# Mutating a nanobody against a Leucobacter cupredoxin-like protein

The target was the EfeO-type cupredoxin-like domain-containing protein from Leucobacter.

Target sequence: MLAILLSVGLAGCAAGKPPVVPSDDDAKVAVTVRVVDNSFEPSEITIDAGQAVNWVFEGPSSEHDVVADDGSFVSELMRSGSYTHVFTDAGSFDYLCSTHPEMRGNVTVE

Starting nanobody, numbered sequentially along the chain: QVQLVETGGGLVQPGGSLRLSCTASGFTFSTKTMTWYRQAPGKQRELVAVILAVYNFTNYTDSVRGRFTISRDNTKNMVYLQMNSLKPEDTAVYYCNVWGSDSWGQGTQVTVSS

This is the structural model for those sequences.
Amino acid sequence: MLAILLSVGLAGCAAGKPPVVPSDDDAKVAVTVRVVDNSFEPSEITIDAGQAVNWVFEGPSSEHDVVADDGSFVSELMRSGSYTHVFTDAGSFDYLCSTHPEMRGNVTVE
Amino acid sequence: QVQLVETGGGLVQPGGSLRLSCTASGFTFSTKTMTWYRQAPGKQRELVAVILAVYNFTNYTDSVRGRFTISRDNTKNMVYLQMNSLKPEDTAVYYCNVWGSDSWGQGTQVTVSS
């Protein structure tokens, strides 16, 4: 029974995460968002099409990621590091942390 | 206008199961992340579960992980919460919501008592 509980819990946690999208490490960053224990700071930003956002993971305790609702940007889980995405199309892009779904953010691209 | 209608609550003994349903309208359901929240008497509303529109990604607060399962049916604009192994601590009014909305339904009462 212990192994079943652990397996169900792990499967339930990890099921359905969109595939990781490689970071755009060569892009010039327009806006930096801090990823700290249980918030994106700032949580709402506006950029122009063609600009990049850089998420800097500062923890210190928890791993976090950025997961777009539409799967267009998806980072790995990180306690520290950064992830960059270039937004080529105008639109509104909601995202969350897969392990802390109360952590929400939005990028509006004009 | 966002409208959300929760059903399926009731009185159940510890260890029992319930399945909650949420009918959603007033937005493009198939493209939005849906959530379940709950609010116990005298407490703040807390997140229970989340499901993304794509990839069927789900996640849960730690206290329900392994016992609750969120699911959705985009053809019916419905979100579900299967609640198993219910505990008295799960007693609350349960609400579904669409991320970023301030519109709430009436909720559905779940009461777990011995």

All structures and changes in binding were computed predictions, and none was measured at the bench.

## L52Q/Y55A

Both mutations lay in the binder's CDR2 loop, where Leu52 rested against target Asp69 and Leu96, and Tyr55 against target Pro18 and Pro19. The mutant ranked lower than the starting design, which remained the current lead. It could not be placed reliably on the target. A polar glutamine beside a leucine and the loss of a ring beside prolines could each have cost nonpolar packing.

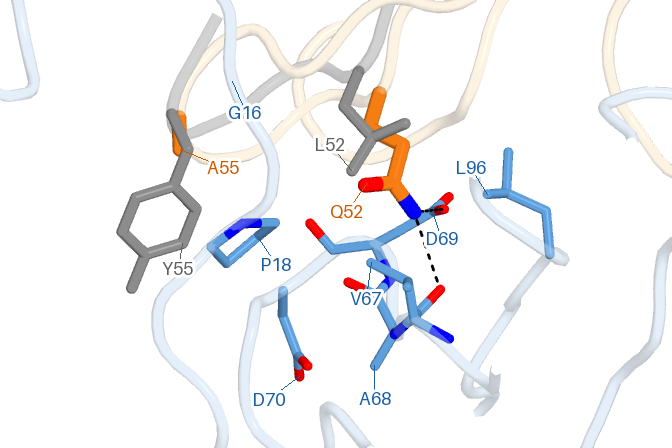
L52Q/Y55A near target Pro18, Asp69 and Leu96, with old side chains gray, new ones orange and target residues blue. In every panel, a dashed line is a polar contact in that particular model; the text counts only contacts that most of the models share.

## N56Y/N59H

In CDR2, Asn56 had no lasting contact with the target, while Asn59 hydrogen-bonded to the backbone of target Ser98 and lay against Pro101. This pair ranked lower than the current lead, and its binding position was uncertain. Histidine may have fitted poorly in the space of the smaller amide, though the new tyrosine could also have been responsible.

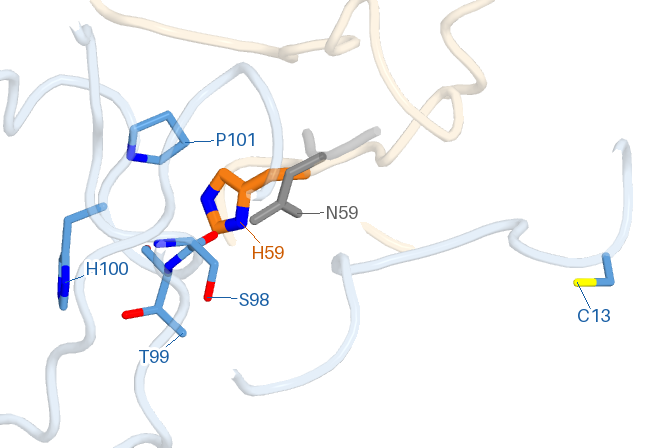
N59H beside target Ser98, Thr99, His100 and Pro101.

## T33R/N56Y

Thr33 in CDR1, which hydrogen-bonded to target Asp69, became arginine, and the binder's unengaged Asn56 again became tyrosine. The result ranked lower, with no dependable model of the complex. Arginine complements aspartate in charge, but it may have been too long for a site that a short hydroxyl already reached. N56Y remained an alternative explanation.

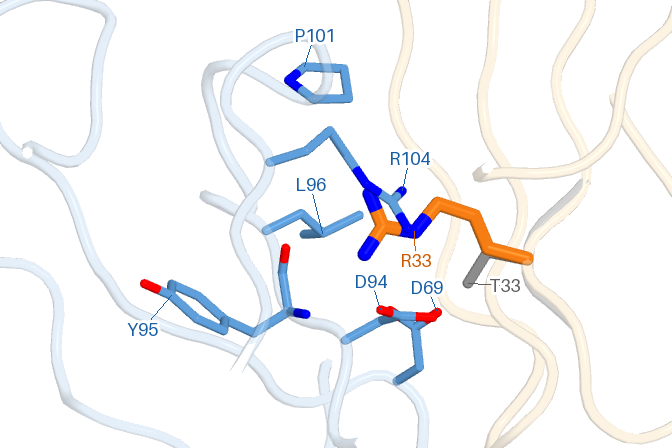
T33R overlaid on the earlier design's pose, near target Asp69, Asp94 and Leu96.

## T33S/A53R

Binder Thr33, the partner of target Asp69, lost its methyl group, and Ala53 in CDR2, which had no consistent contact, became arginine. The mutant ranked higher and became the current lead.

Ser33 kept the hydrogen bond, while Arg53 lay against target Asp69 and Asp70 and formed salt bridges with both. Binder Trp99 also gained contact with target Leu96. A long, positive side chain suits adjacent carboxylates, so the salt bridges were a plausible source of the gain, although neither mutation was tested alone.

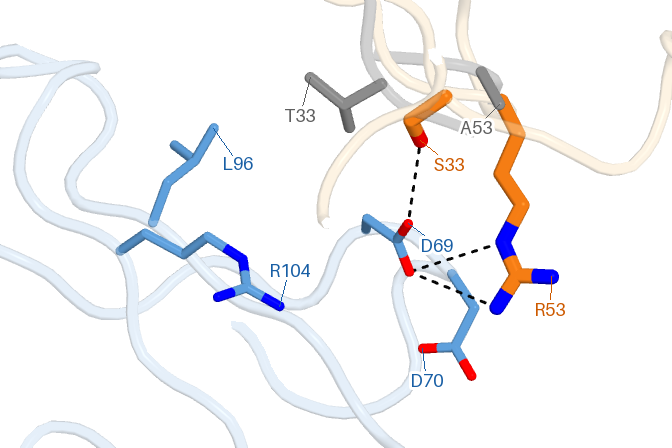
T33S/A53R with target Asp69, Asp70, Leu96 and Arg104.

## S33T/R53N

Binder Ser33, hydrogen-bonded to target Asp69, returned to threonine, and Arg53, which bridged target Asp69 and Asp70, became asparagine. The mutant ranked far lower and found no convincing placement. A short, neutral amide could not have kept the salt bridges. The starting design had docked with Thr33 and without those bridges, however, so asparagine may have carried a penalty of its own.

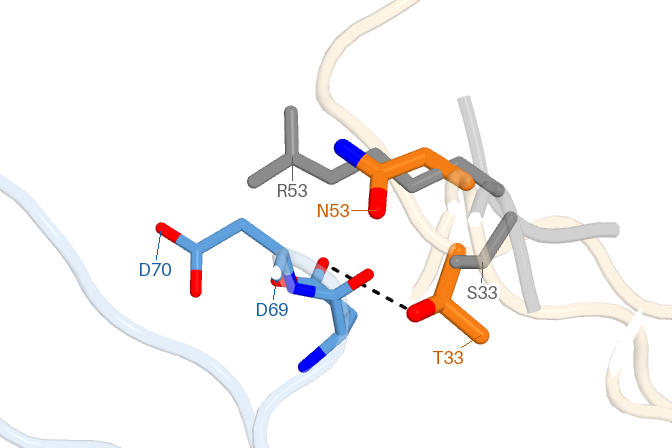
S33T/R53N beside target Asp69 and Asp70.

## F57Y/W99F

Phe57 in CDR2 touched target Gly16, Lys17, Pro18 and Ser98, and Trp99 in CDR3 covered target Asp94, Tyr95, Leu96 and Arg104. With both aromatics exchanged, the design ranked higher, and the two mutations were carried forward.

Tyr57 stayed on the target's Gly16 to Pro18 stretch but left Ser98. Phe99 kept the tryptophan's partners and added target Asp69. The smaller ring may have settled more neatly between the target's strands and its acidic loop, while tyrosine may have suited the polar backbone around Gly16. Their contributions could not be separated.

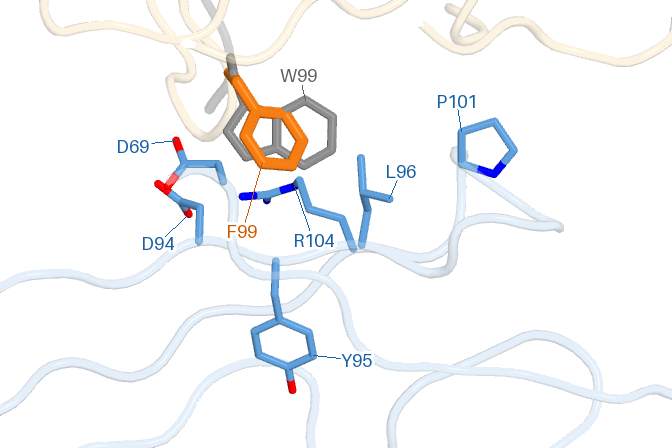
W99F among target Asp69, Asp94, Tyr95, Leu96 and Arg104.

## S33Y/Y55T

Binder Ser33 sat against target Asp69 and hydrogen-bonded to it, while binder Tyr55 lay on target Pro18 and Pro19. Enlarging the first and shrinking the second gave a mutant that ranked far lower. Its contacts could not be assigned with confidence. Tyrosine may have crowded Asp69, and threonine may have fallen short of the prolines.

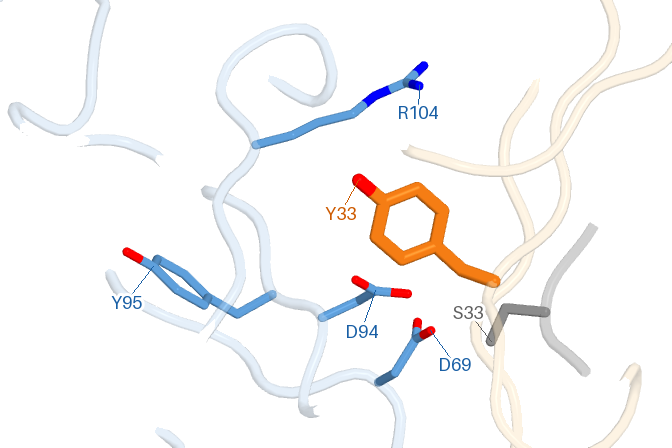
S33Y near target Asp69, Asp94, Tyr95 and Arg104.

## V54I/F99Y

Val54 in CDR2, which touched target Asp70, grew by one carbon. Binder Phe99, set among target Asp69, Asp94, Tyr95, Leu96 and Arg104, gained a hydroxyl. These small additions ranked far lower than the current lead and left the complex poorly defined. If the ring sat snugly, a hydroxyl could have lacked room or a well-placed partner, but isoleucine might also have disturbed CDR2.

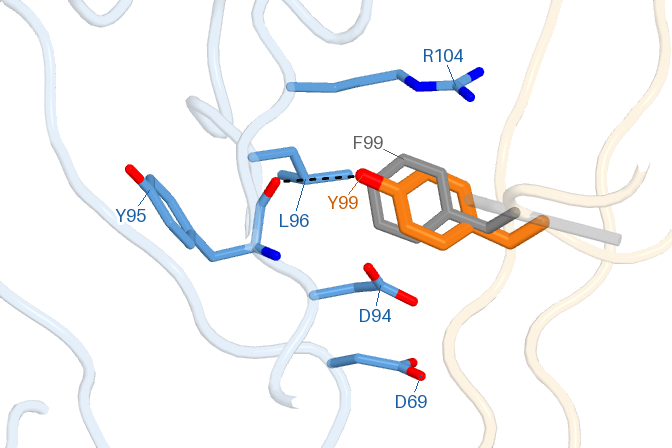
F99Y with target Asp69, Asp94, Leu96 and Arg104.

## V54P/F99L

Proline replaced binder Val54 beside target Asp70, and leucine replaced Phe99 on the target patch around Leu96 and Arg104. The mutant ranked far lower, and no trustworthy arrangement emerged. Leucine is hydrophobic but lacks a flat face, which this patch may have needed. Proline restricts the backbone and removes its amide hydrogen, so it could have reshaped CDR2.

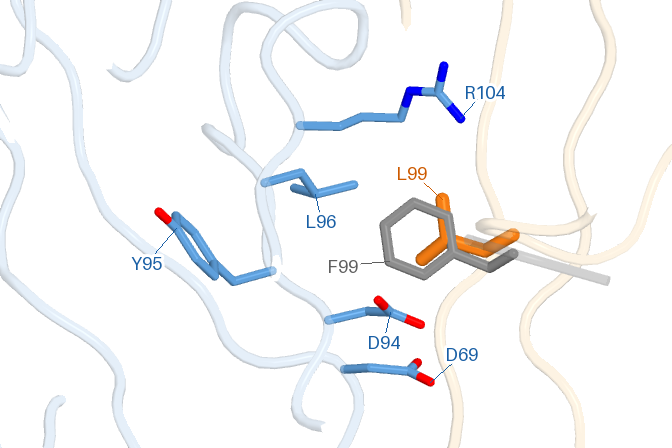
F99L with target Asp94, Tyr95, Leu96 and Arg104.

## S33D/Y57T

The binder's Ser33 hydrogen-bonded to target Asp69, and its Tyr57 ran along target Gly16, Lys17 and Pro18. With aspartate and threonine in their places, the design ranked far lower and had no clear docking position. Aspartate probably set one negative charge against another, and threonine offered much less surface to the target loop than a ring did.

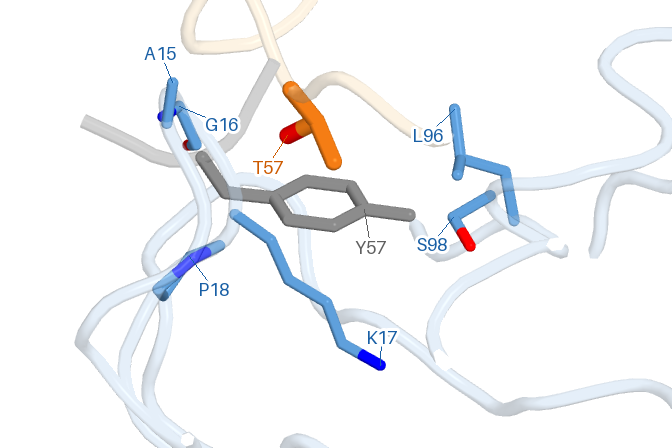
Y57T near target Ala15, Gly16, Lys17 and Pro18.

## R53T/T58Q

Within CDR2, Arg53 formed the salt bridges to target Asp69 and Asp70, whereas Thr58 only grazed target Ala15. This mutant ranked far lower, without an interpretable interface. Loss of the positive charge was the simplest explanation and agreed with the earlier mutant containing R53N, although an effect of glutamine was not excluded.

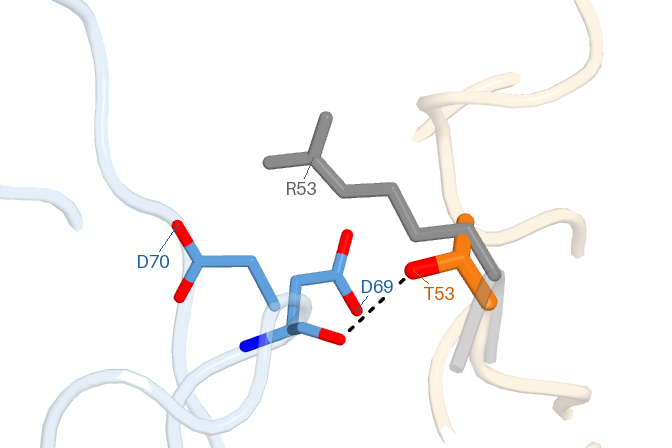
R53T beside target Asp69 and Asp70.

## S33K/V50W

Both side chains grew: binder Ser33 next to target Asp69, and CDR2 Val50, which in the current lead touched target Leu96. The pair ranked far lower and could not be docked with confidence. Like arginine before it, lysine may have been too long for position 33 despite its favorable charge. Tryptophan could also have held the two surfaces apart.

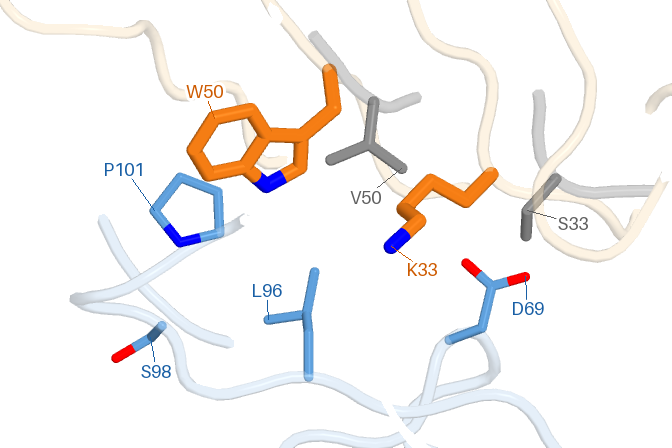
S33K/V50W with target Asp69, Leu96, Ser98 and Pro101.

## V50Y/G100K

Binder Val50 met target Leu96, and Gly100 in CDR3 lightly brushed target Asp94 and Arg104. The tyrosine and lysine mutant ranked far lower, with its orientation unresolved. A large ring may again have overfilled the space at position 50. Lysine might have paired with target Asp94, but it would also have approached the like charge of Arg104.

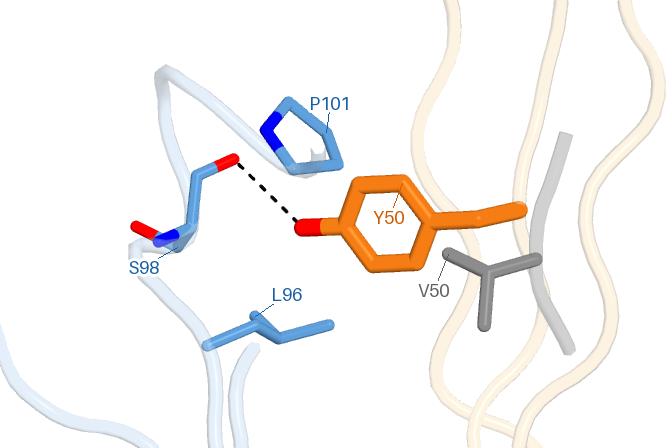
V50Y near target Leu96, Ser98 and Pro101.

## Y57S/F99Y

Binder Tyr57, lying along target Gly16 to Pro18, became serine, and Phe99, on the target patch around Leu96, again became tyrosine. The design ranked far lower and yielded no reliable contacts. Both mutants containing F99Y had now fared poorly, which cast suspicion on the hydroxyl, but removing the ring at position 57 could have been enough here.

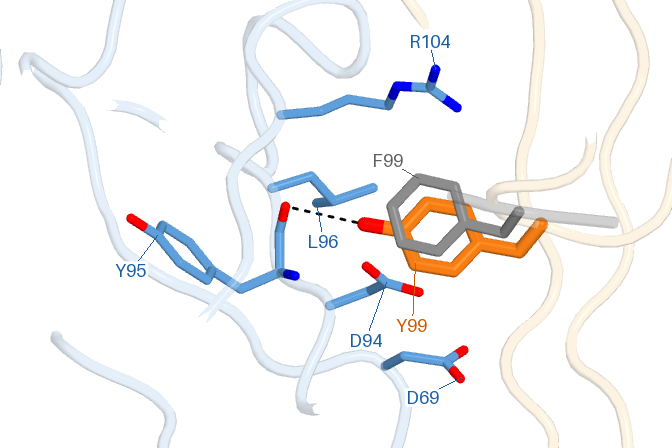
F99Y among target Asp69, Asp94, Tyr95, Leu96 and Arg104.

## S33G/V50Y

Glycine removed the binder Ser33 side chain that bonded to target Asp69, and tyrosine replaced binder Val50 beside target Leu96. This combination ranked far lower, and its placement was doubtful. Making room at position 33 did not rescue the design with tyrosine at 50, and the missing hydroxyl may have added to the cost.

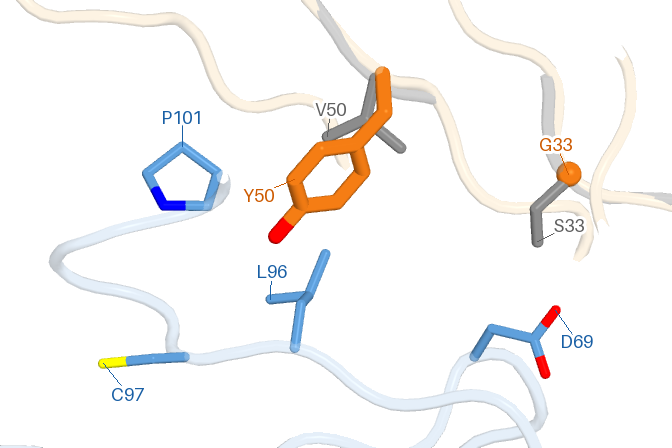
S33G/V50Y overlaid on the earlier design's pose, with target Asp69, Leu96 and Pro101.

## S33E/R53S

Both binder residues faced the target's acidic loop, Ser33 bonding to Asp69 and Arg53 pairing with Asp69 and Asp70. The mutant ranked far lower and had no well-defined bound position. Together the mutations removed a positive charge and added a negative one opposite the aspartates, probably turning attraction into repulsion.

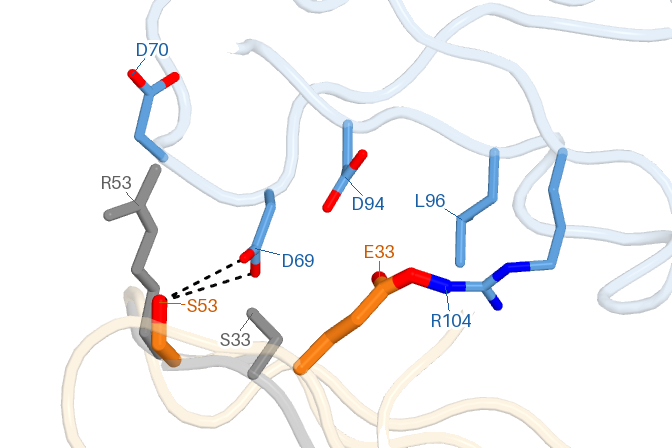
S33E/R53S near target Asp69, Asp70 and Asp94.

## N59P/G100S

Binder Asn59 bonded to the backbone of target Ser98 and touched Pro101, while binder Gly100 just reached target Asp94 and Arg104. The mutant ranked about level with the current lead, which was kept.

Pro59 lost the hydrogen bond but nestled against target Leu96, Ser98 and Pro101, and Ser100 hydrogen-bonded to target Asp94 and Arg104. Elsewhere, binder Tyr57 regained target Ser98, while binder Leu47 and Phe99 lost target Glu102 and Tyr95, respectively. Gains and losses may have cancelled. The Asn59 hydrogen bond appeared replaceable, at least in this combination.

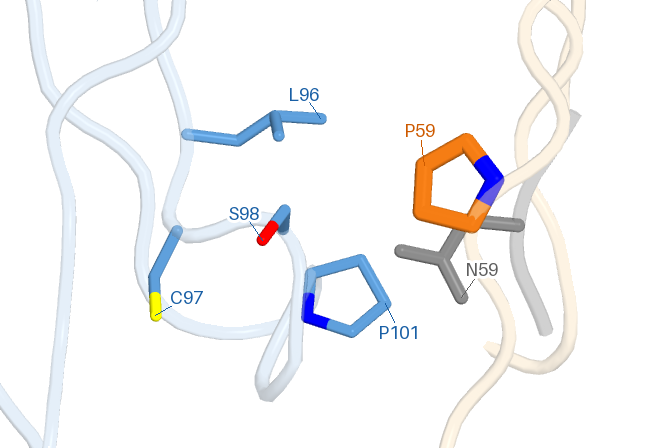
N59P beside target Leu96, Cys97, Ser98 and Pro101.

## Y55M/D102S

Binder Tyr55 rested on target Pro18 and Pro19, and Asp102 in CDR3 had no persistent contact with the target. The mutant ranked far higher and took over as the current lead.

Met55 touched only target Pro18, and Ser102 remained unengaged. The new contacts came from binder Val54, which now met target Pro18 and Asp69 and formed a backbone-to-backbone hydrogen bond with Asp69. Flexible methionine may have let CDR2 settle closer while preserving nonpolar contact with the proline. Removing the binder's Asp102 could also have eased longer-range repulsion from the acidic site, so neither mutation could be credited alone.

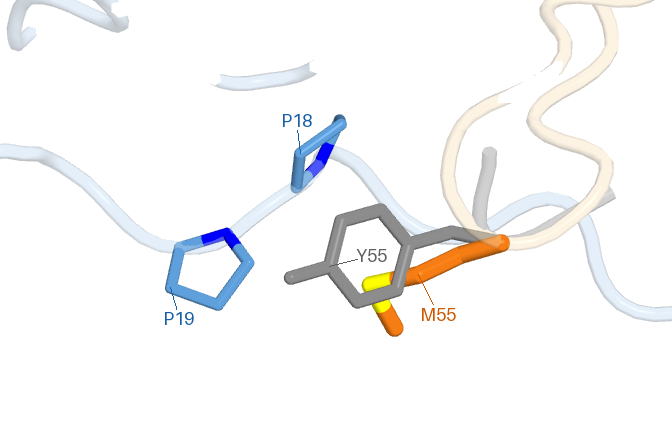
Y55M beside target Pro18 and Pro19.

## F99H/G100T

In CDR3, Phe99 contacted target Asp69, Asp94, Tyr95, Leu96 and Arg104, and Gly100 skimmed target Asp94 and Arg104. The mutant ranked far lower, so the current lead stood. No credible complex was obtained. Histidine is flat but smaller and more polar than phenylalanine, and it may have packed poorly on target Leu96. A branched threonine could also have strained the loop.

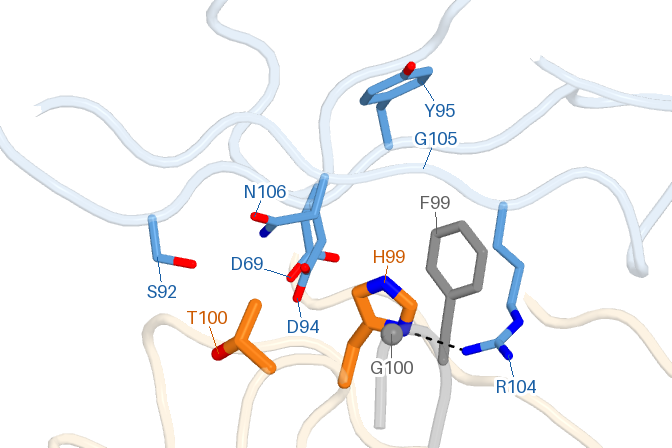
F99H/G100T near target Asp69, Asp94, Tyr95 and Arg104.

## T33S/A53R/Y55M/F57Y/W99F/D102S

The best design overall combined T33S/A53R, F57Y/W99F and Y55M/D102S. It ranked far higher than the starting nanobody, and its interface was predicted with confidence.

Final sequence: QVQLVETGGGLVQPGGSLRLSCTASGFTFSTKSMTWYRQAPGKQRELVAVILRVMNYTNYTDSVRGRFTISRDNTKNMVYLQMNSLKPEDTAVYYCNVFGSSSWGQGTQVTVSS

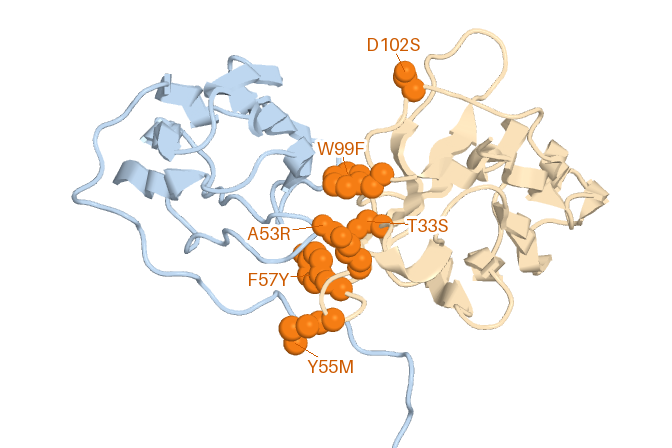
The whole final complex, with the target pale blue, the binder pale orange and side chains that differ from the start as orange spheres.

## What the target wanted from a binder

The predictions favored a binder built around the target's acidic Asp69 and Asp70. Binder position 33 supplied a small hydroxyl, Arg53 supplied salt bridges, Leu52 added packing, and Val54 added packing and a backbone hydrogen bond. Placement seemed to matter as much as charge, since a positive side chain featured in a gain at 53 but only in losses at 33.

Around this center, the favored design placed a long, flexible, nonpolar Met55 and an aromatic Tyr57 on the target loop containing Pro18. Binder Val50 and Phe99 met target Leu96, with the phenyl ring extending to Asp69, Asp94, Tyr95 and Arg104. Framework Leu47 and CDR2 Asn59 covered target Pro101. Proline at 59 with serine at 100 was tolerated, and a neutral serine at 102 accompanied the largest gain.

The predictions disfavored designs with bulky, charged or absent side chains at binder position 33, large rings at 50, loss of Arg53, short residues at 55 or 57, and tyrosine, leucine or histidine at 99. Because the mutations came in pairs, these preferences were inferred from combinations and were best supported where several mutants agreed.